How can a small protein hold on to a surface crowded with negative charge? The site here, on the putative catalytic core domain of a bacterial MazG NTP pyrophosphohydrolase, sets a valine and a tyrosine among many acidic side chains. Carboxylates are well solvated, so a binder that covers them must make up for the water it displaces.

Target: MKRKEMEAIKFEEYLEVCYEDIKPYLLKELHDLRNRLIALPENSGDEKVMMLFEEVVKKINEIDQNKSIESRIDTEEREGLCDVLYALGNIVGLDAQTEYIDNWRTW

Starting minibinder: MRVEAIAERLAARPDLPESLRKLARLVARAVAGRPEILPRRAAKIRRYIGSVYSSVDPETRRDLDEIARNL

Predicted complex (target, then binder):
């Protein structure tokens, strides 16, 4: 689903200001989400797309609560994460104006 | 403080990298009316400034130096 548009997004450009110990965990989740969106059939409903976004946001909640990671998601990480998640959502037809990420994030 | 004004000026420049403009907006909000940001956050910001330093014009480097000095 939308492979070329998805692959044009450079995740590291959204996390250039990011604590180095937490960044690999965040990048892994972004890569996993993109791969799952690309693998979705074109006839998948918005409900399945939204479920994938909910799952990644909740995994990021867990990263932010992981006691083995010294850093937490700070203002710069939060803005970058929201920006890139909405960028992926826009490609697959979600509406960032609904602020759907806010329904799930604890960061 | 002058750091807020410098940061706002940088954020308004469309010729700078988008990540730098976003950082400038965040720095402006963080220092608005307040003296300091957390040391760990400041260090993260200084690291980023160092990573882009050689890729920007000399006037921008002076602005970045002033921001880094006053975080």
């Amino acid at each position: 689903m939308k492979r070329k548009e998805m692959e044009a997004i450079k995740f590291e450009e959204y996390l250039e200001v990011c604590y180095e110990d937490i960044k690999p965990y965040l990048l892994k989740e972004l890569h996993d989400l993109r791969n799952r969106l690309i693998a979705l059939p074109e006839n998948s409903g918005d409900e399945k797309v939204m479920m994938l976004f909910e799952e990644v946001v909740k995994k990021i909640n867990e990263i932010d609560q992981n006691k083995s990671i010294e850093s937490r998601i700070d203002t710069e990480e939060r803005e970058g994460l929201c920006d890139v998640l909405y960028a992926l959502g826009n490609i697959v037809g979600l509406d960032a104006q609904t602020e759907y990420i806010d329904n799930w994030r604890t960061w | 403080m002058r750091v807020e004004a410098i940061a706002e000026r940088l954020a308004a420049r469309p010729d700078l990298p988008e990540s730098l403009r976003k950082l400038a907006r965040l720095v402006a909000r963080a220092v608005a009316g307040r003296p300091e940001i957390l040391p760990r956050r400041a260090a993260k910001i200084r690291r980023y400034i160092g990573s882009v330093y050689s890729s920007v014009d000399p006037e921008t480097r002076r602005d970045l130096d002033e921001i880094a000095r006053n975080l």

The structures, and every verdict on whether binding rises, falls or holds, come from computation rather than measurement. Each step makes its changes in the current lead, the best binder so far, and is compared with it.

## Step 1: E18R, R29L, R41H

Binder R29 forms a salt bridge with target E79, R41 lies against target D74 and pairs with E76, and binder E18 has no steady contact. Would E18R, R29L and R41H strengthen the grip?

No, the predicted grip is far weaker, and no reliable binding position emerges. Removing arginines that face carboxylates is a likely cause. The starting design remains the current lead.

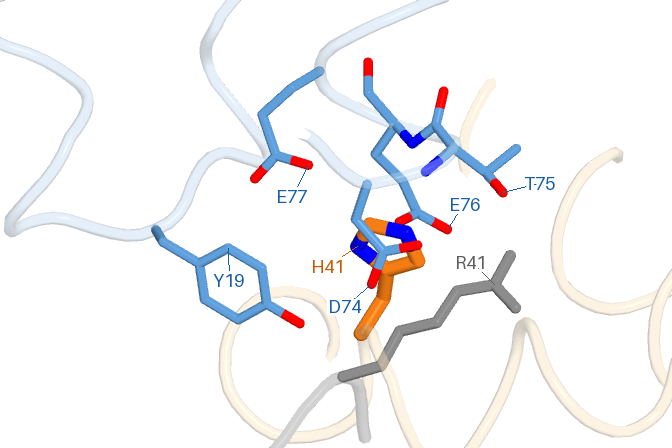
R41H overlaid on the starting pose near target D74 and E76, with the old side chain gray, the new one orange and target residues blue. Throughout, dashed lines are the polar contacts of just the one model drawn; the description keeps to bonds found in a majority of the models.

## Step 2: R29K, R41F

Binder R29, on helix 2, and R41, on helix 3, pair with target E79 and E76 respectively. What do R29K and R41F mean for binding?

Predicted binding is greatly reduced, and the complex is poorly defined. Lysine keeps the charge with less reach, while phenylalanine discards it, so both pairings may suffer. Neither change is kept.

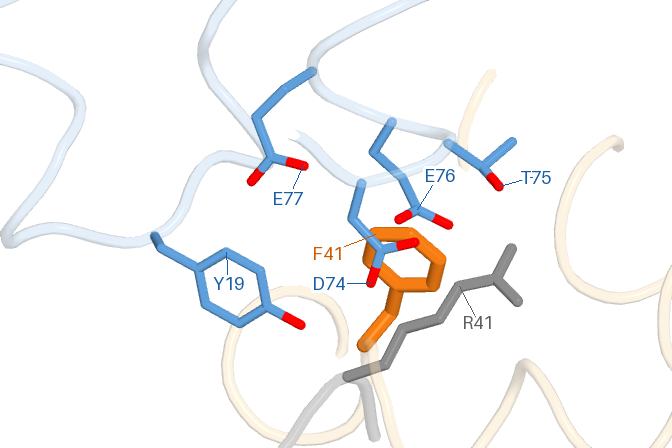
R41F overlaid on the starting pose near target Y19, D74 and E76.

## Step 3: S19N, K44L, Y48K

Binder S19 hydrogen-bonds to target E16, and binder Y48 covers target E16 and V17. Binder K44 runs along target V17, C18 and Y19 and pairs with E76 and E77. Does binding survive S19N, K44L and Y48K intact?

No, it is predicted to weaken, and the variant is set aside without a dependable placement. Leucine cannot form lysine's salt bridges, and losing the ring at 48 probably costs packing.

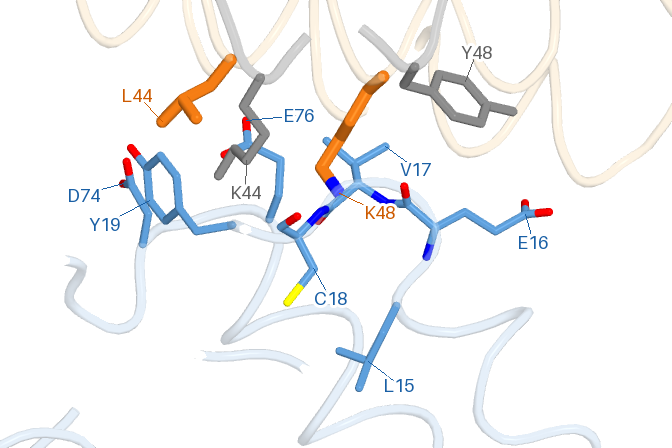
K44L and Y48K overlaid on the starting pose near target E16, V17, Y19 and E76.

## Step 4: R9F, K44R, Y48R

Binder R9, on helix 1, has no lasting target contact, while K44 and Y48 both meet target V17. Would R9F, K44R and Y48R tighten the hold?

No, the modelled hold is much weaker, with no clear docking position, so the current lead stands. Extra positive charge seems a poor substitute for fit, even at an acidic site.

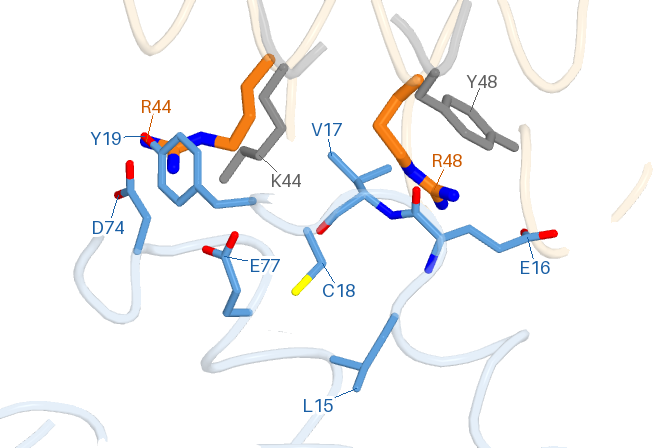
K44R and Y48R overlaid on the starting pose near target E16, V17, D74 and E77.

## Step 5: K44R, Y48R

Binder K44 bridges to target E76 and E77, and binder Y48 rests on target E16 and V17. What follows from K44R and Y48R when binder R9 is left alone?

Computed binding again drops sharply, leaving the placement uncertain. This pair therefore does harm without R9F and is discarded. Arginine's broad, charged tip may fit poorly at either position or both.

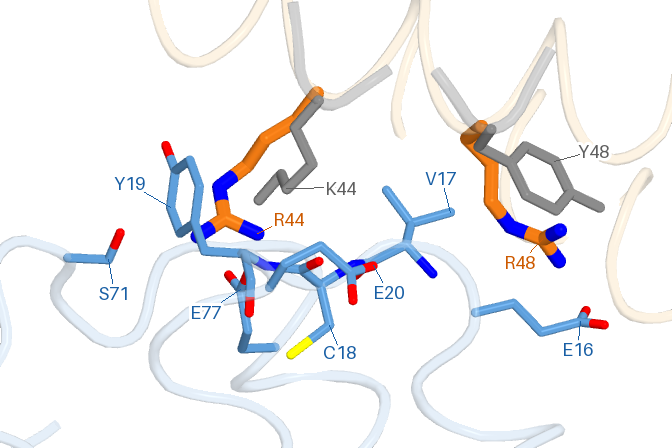
K44R and Y48R overlaid on the starting pose near target V17, Y19, E20 and E77.

## Step 6: L23F, L26F, R41E

Binder L23 touches target V17, binder L26 meets target E76 and E79, and binder R41 contacts target D74 and E76. Does binding come through L23F, L26F and R41E intact?

Yes, and it is predicted to improve greatly. All three changes enter the current lead.

The binder shifts, bringing F26 against target Y19 and E76 and binder E41 against the same tyrosine, while F23 only grazes target V17. Binder K22 trades its salt bridge to target D83 for one to E79 and also leans on E76. Binder R29 leaves target E79 for D74 and E76, and binder K44 loses its packing against E76 but keeps the charge pairing.

The ring at 26 and the rearranged salt bridges plausibly outweigh the lost arginine, though no single change can take the credit.

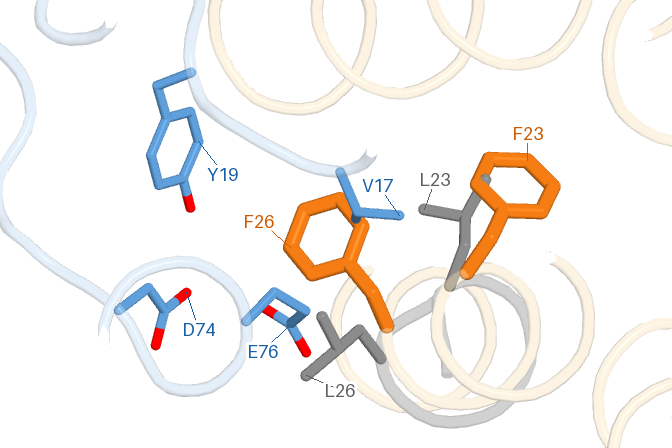
L26F and L23F near target V17, Y19, D74 and E76, with the earlier binder overlaid on the variant's pose.

## Step 7: R29D, E41Q, Y48F

Binder R29 now pairs with target D74 and E76, while binder E41 and Y48 touch the target loop at Y19 and at E16 and V17, respectively. Would R29D, E41Q and Y48F strengthen the grip?

No, the expected grip weakens severely, and no convincing complex forms. Aspartate facing carboxylates suggests repulsion, although the two milder changes may contribute. None is carried forward.

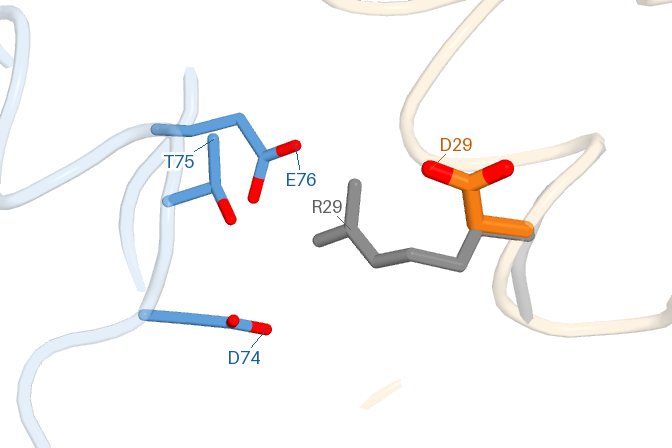
R29D overlaid on the current lead's pose near target D74, T75 and E76.

## Step 8: K22H, F26Y, Y48N

Binder K22 pairs with target E79 and hydrogen-bonds to the backbone of E76. The binder's F26 ring meets target Y19 and E76, and its Y48 ring meets E16 and V17. How do K22H, F26Y and Y48N affect binding?

Predicted binding falls steeply, with no settled arrangement, and the current lead stays. Histidine is short and mostly neutral, so it probably cannot do lysine's work, and asparagine offers less packing surface than tyrosine.

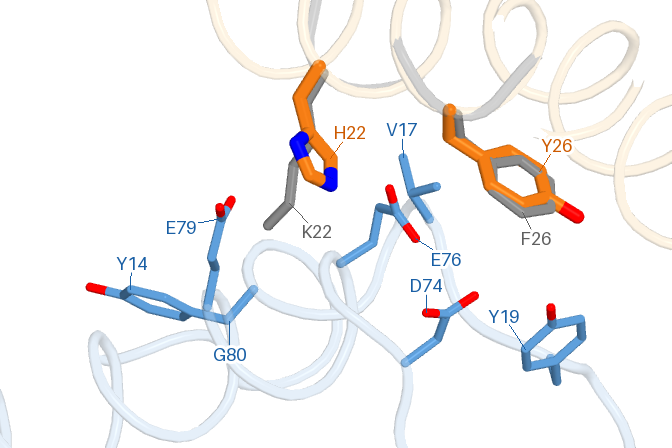
K22H and F26Y overlaid on the current lead's pose near target V17, Y19, E76 and E79.

## Step 9: F26L, E41H

Binder F26 and E41 both touch target Y19, and F26 also reaches target E76. Does binding withstand F26L and E41H?

No, it weakens greatly in the prediction, and the binder cannot be placed with confidence. Restoring leucine may remove useful aromatic packing, but histidine could also be responsible. Both changes are dropped.

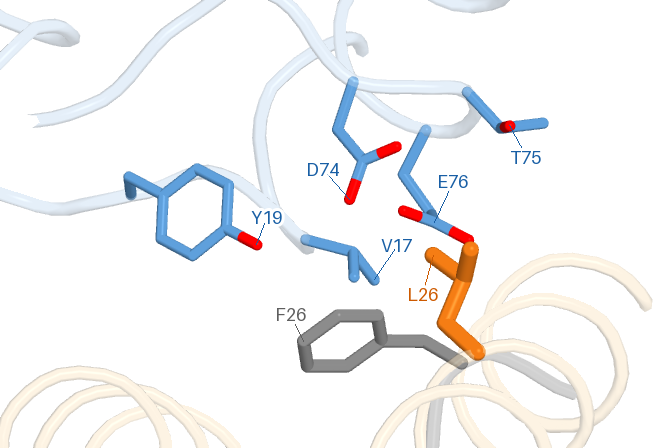
F26L overlaid on the current lead's pose near target V17, Y19 and E76.

## Step 10: F23M, R47H

Binder F23 just brushes target V17, and binder R47 lies against target E20 in a salt bridge. Would F23M and R47H strengthen the hold?

Yes, the predicted hold is far stronger, and both changes join the current lead. M23 settles against target V17, H47 stays beside target E20 without the salt bridge, and binder K44 regains its packing against target E76. Flexible methionine may fit the valine better than a rigid ring does, though its effect cannot be separated from histidine's.

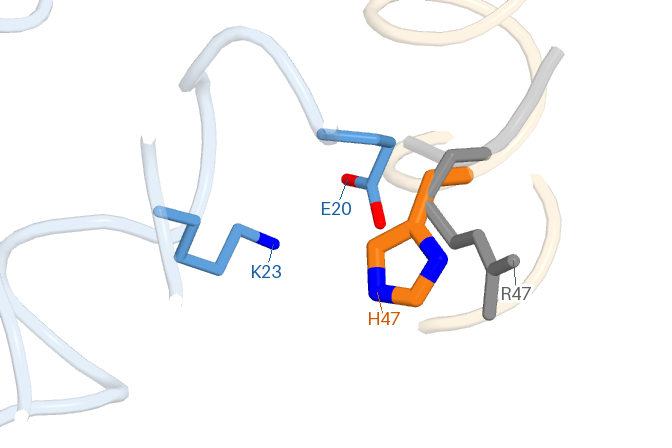
R47H beside target E20 and K23.

## Step 11: M23V, F26R, R29K

Along binder helix 2, M23 meets target V17, F26 meets target Y19 and E76, and R29 pairs with target D74 and E76. What is the consequence of M23V, F26R and R29K?

Modelled binding is much reduced, with no trustworthy position, so the variant is left behind. Valine and lysine may fall short of their partners, while arginine puts a charge where a nonpolar ring sat.

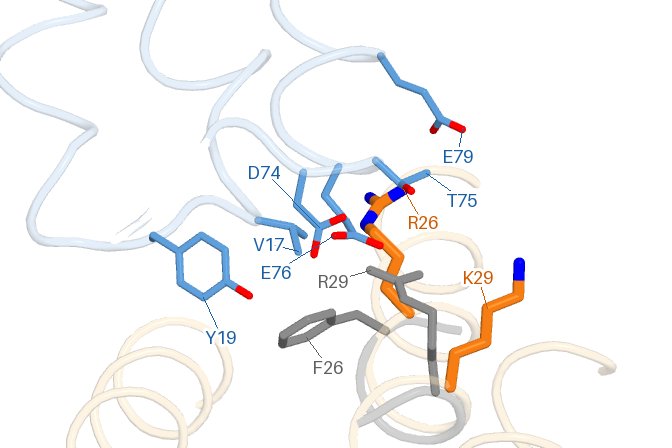
F26R and R29K overlaid on the current lead's pose near target Y19, D74 and E76.

## Step 12: F26Y, E41Y, Y48L

Binder F26 and E41 share target Y19, and binder Y48 covers target E16 and V17. Does binding survive F26Y, E41Y and Y48L intact?

No, it is computed to weaken sharply, and the docking is unresolved. The new tyrosines could crowd target Y19, and leucine may cover the loop less well than a ring. The current lead is unchanged.

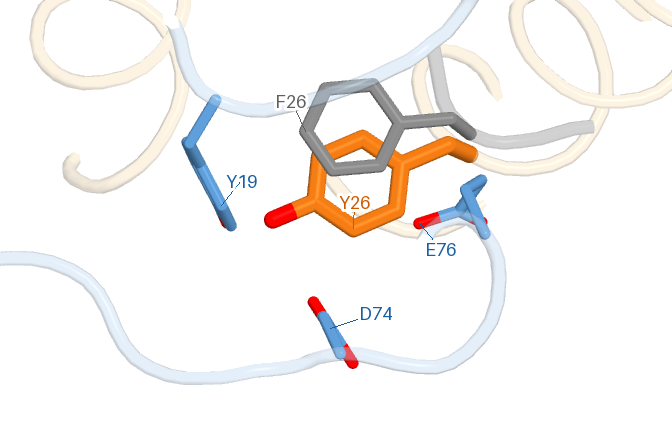
F26Y overlaid on the current lead's pose near target Y19, D74 and E76.

## Step 13: S19K, E41F

Binder S19 hydrogen-bonds to target E16, and binder E41 touches target Y19. Would S19K and E41F improve the grip?

No, the predicted grip is far poorer, with no reliable complex to inspect, and neither change stays. Lysine near a glutamate and a ring near a tyrosine both look reasonable, so the known contacts do not explain this loss. Added bulk is one possibility.

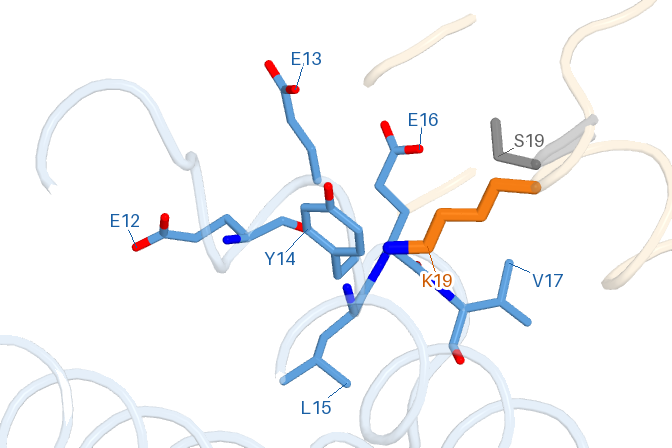
S19K overlaid on the current lead's pose near target E13, E16 and V17.

## Step 14: K22Q, H47M, Y48W

Binder K22 contacts target V17, E76 and E79, binder H47 touches target E20, and binder Y48 rests on target E16 and V17. What do K22Q, H47M and Y48W do to binding?

They greatly reduce predicted binding, leave the placement in doubt and are discarded. Glutamine cannot keep the salt bridge to target E79, and tryptophan may be too large for tyrosine's place.

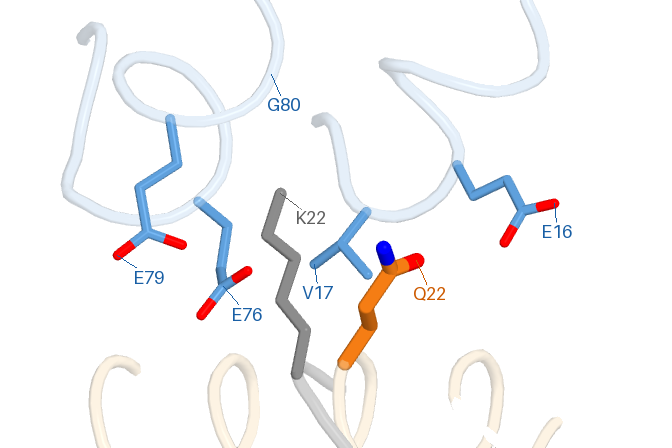
K22Q near target V17, E76 and E79.

## Step 15: K22I, K44V, H47W

Binder K22 pairs with target E79, binder K44 pairs with target E76 and E77, and binder H47 sits by target E20. Does binding hold up under K22I, K44V and H47W?

No, it is predicted to be far weaker, so the current lead stands. The binder docks differently: I22 touches target K23, and V44 meets target P24, Y25 and K28. W47 lies against target K28 and H31 and hydrogen-bonds to D32. Losing both lysines probably frees the binder from the acidic helix, and the new contacts do not appear to compensate.

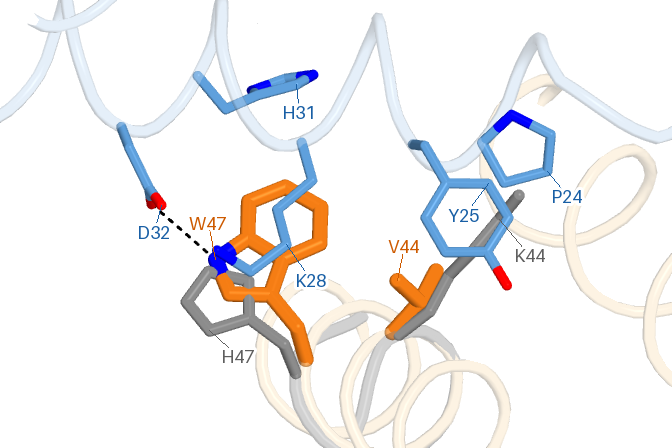
K44V and H47W near target P24, Y25, K28, H31 and D32, with the earlier binder overlaid on the variant's pose.

## Step 16: L20I, K44R

Binder L20 makes no consistent target contact, whereas K44 spans target V17, C18, Y19, E76 and E77. Would L20I and K44R strengthen the hold?

No, the computed hold is much weaker, without a definite binding position, and both changes are dropped. Charge is preserved, which suggests that lysine's slim shape matters, although branched isoleucine could also disturb the binder's own helix.

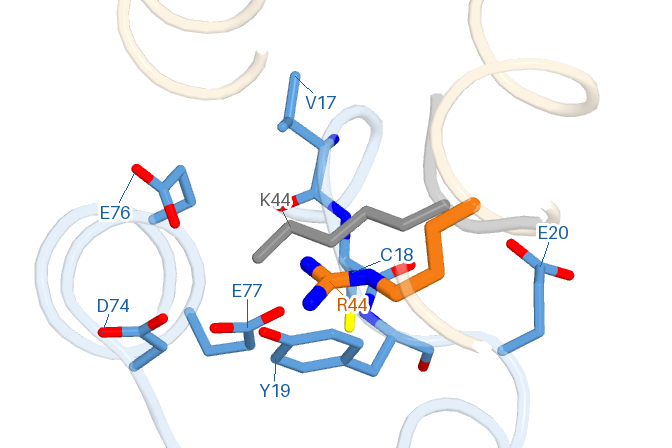
K44R overlaid on the current lead's pose near target V17, Y19, E76 and E77.

## Step 17: F26K, R29T

Binder F26 lies against target Y19 and E76, and binder R29 bridges to target D74 and E76. How does binding respond to F26K and R29T?

Expected binding is heavily reduced, and no clear interface remains. A new charge at 26 apparently cannot replace both the ring and arginine's long reach. The variant is set aside.

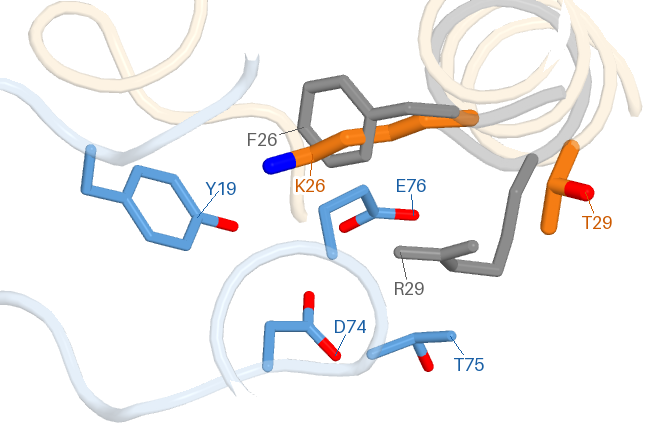
F26K and R29T overlaid on the current lead's pose near target Y19, D74 and E76.

## Step 18: M23F, R40K, Y48R

Binder M23 and Y48 both touch target V17, while binder R40 meets target Y19 and S71 and pairs with E70. Does binding survive M23F, R40K and Y48R intact?

No, modelled binding weakens greatly, the position is uncertain, and the current lead stays. Packing around target V17 probably suffers, and lysine may not reproduce arginine's spread of contacts.

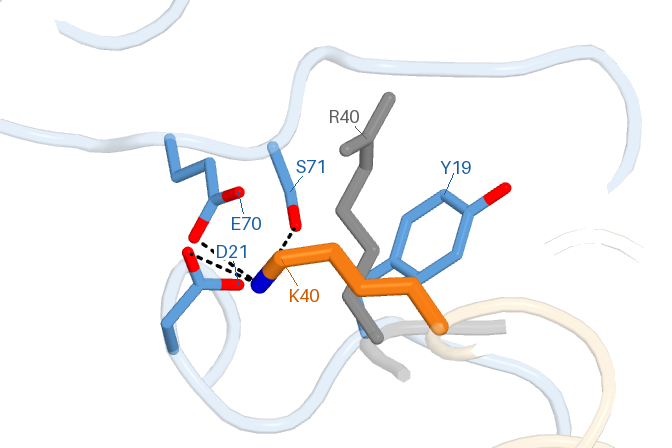
R40K near target Y19, E70 and S71.

## Step 19: K44R, H47D

Binder K44 links the target loop around C18 to E76 and E77, and binder H47 touches target E20. Would K44R and H47D strengthen the grip?

No, the predicted grip is far weaker, with no dependable docking. Aspartate may repel target E20, and arginine may again fit poorly at 44. Neither change is kept.

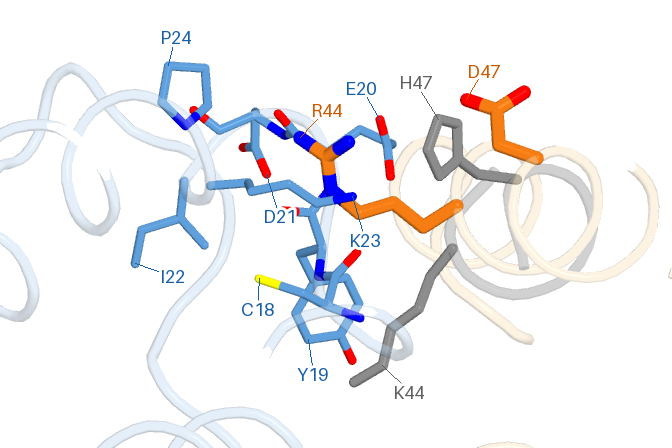
K44R and H47D overlaid on the current lead's pose near target C18, Y19, E20 and D21.

## What this target wants

The best design comes from step 10. It differs from the start by L23M, L26F, R41E and R47H and is predicted to bind far better, through a confidently modelled interface.

Final minibinder: MRVEAIAERLAARPDLPESLRKMARFVARAVAGRPEILPREAAKIRHYIGSVYSSVDPETRRDLDEIARNL

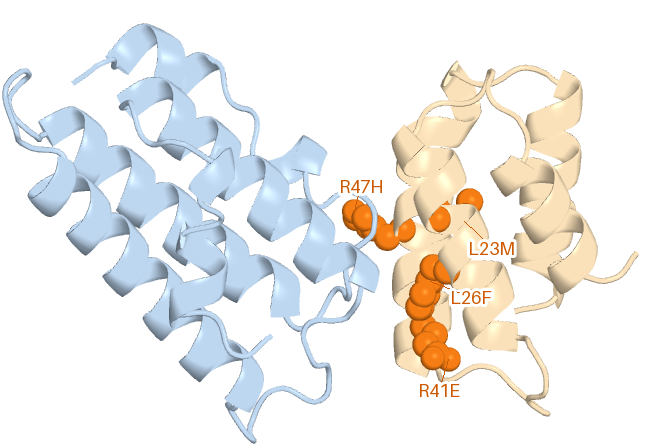
The whole final complex, with the target pale blue, the binder pale orange and side chains that differ from the start as orange spheres.

The predictions favor long, positive side chains placed to meet particular carboxylates. Binder K22 reaches target E79, R29 reaches target D74 and E76, and R40 reaches target E70. Binder K44 pairs with target E76 and E77 while lying along the loop from V17 to Y19.

They also favor close packing on that loop and its neighbors. This calls for flexible methionine at binder position 23 against target V17, phenylalanine at 26 against target Y19 and E76, and tyrosine at 48 over target E16 and V17. A small serine at binder position 19 supplies a hydrogen bond to target E16. Positive charge is not needed everywhere, since the best design has glutamate at 41 and histidine at 47 where the start has arginines.

The predictions argue against stripping the charge from binder positions 22, 29 or 44, replacing the rings at 26 or 48, or putting aspartate opposite the target's acids at 29 or 47. Even arginine at 44 appears only in variants that fare worse. Because every step combines changes, these preferences are best supported as a set: a charged group should reach its partner while leaving room for the packing around target V17 and Y19.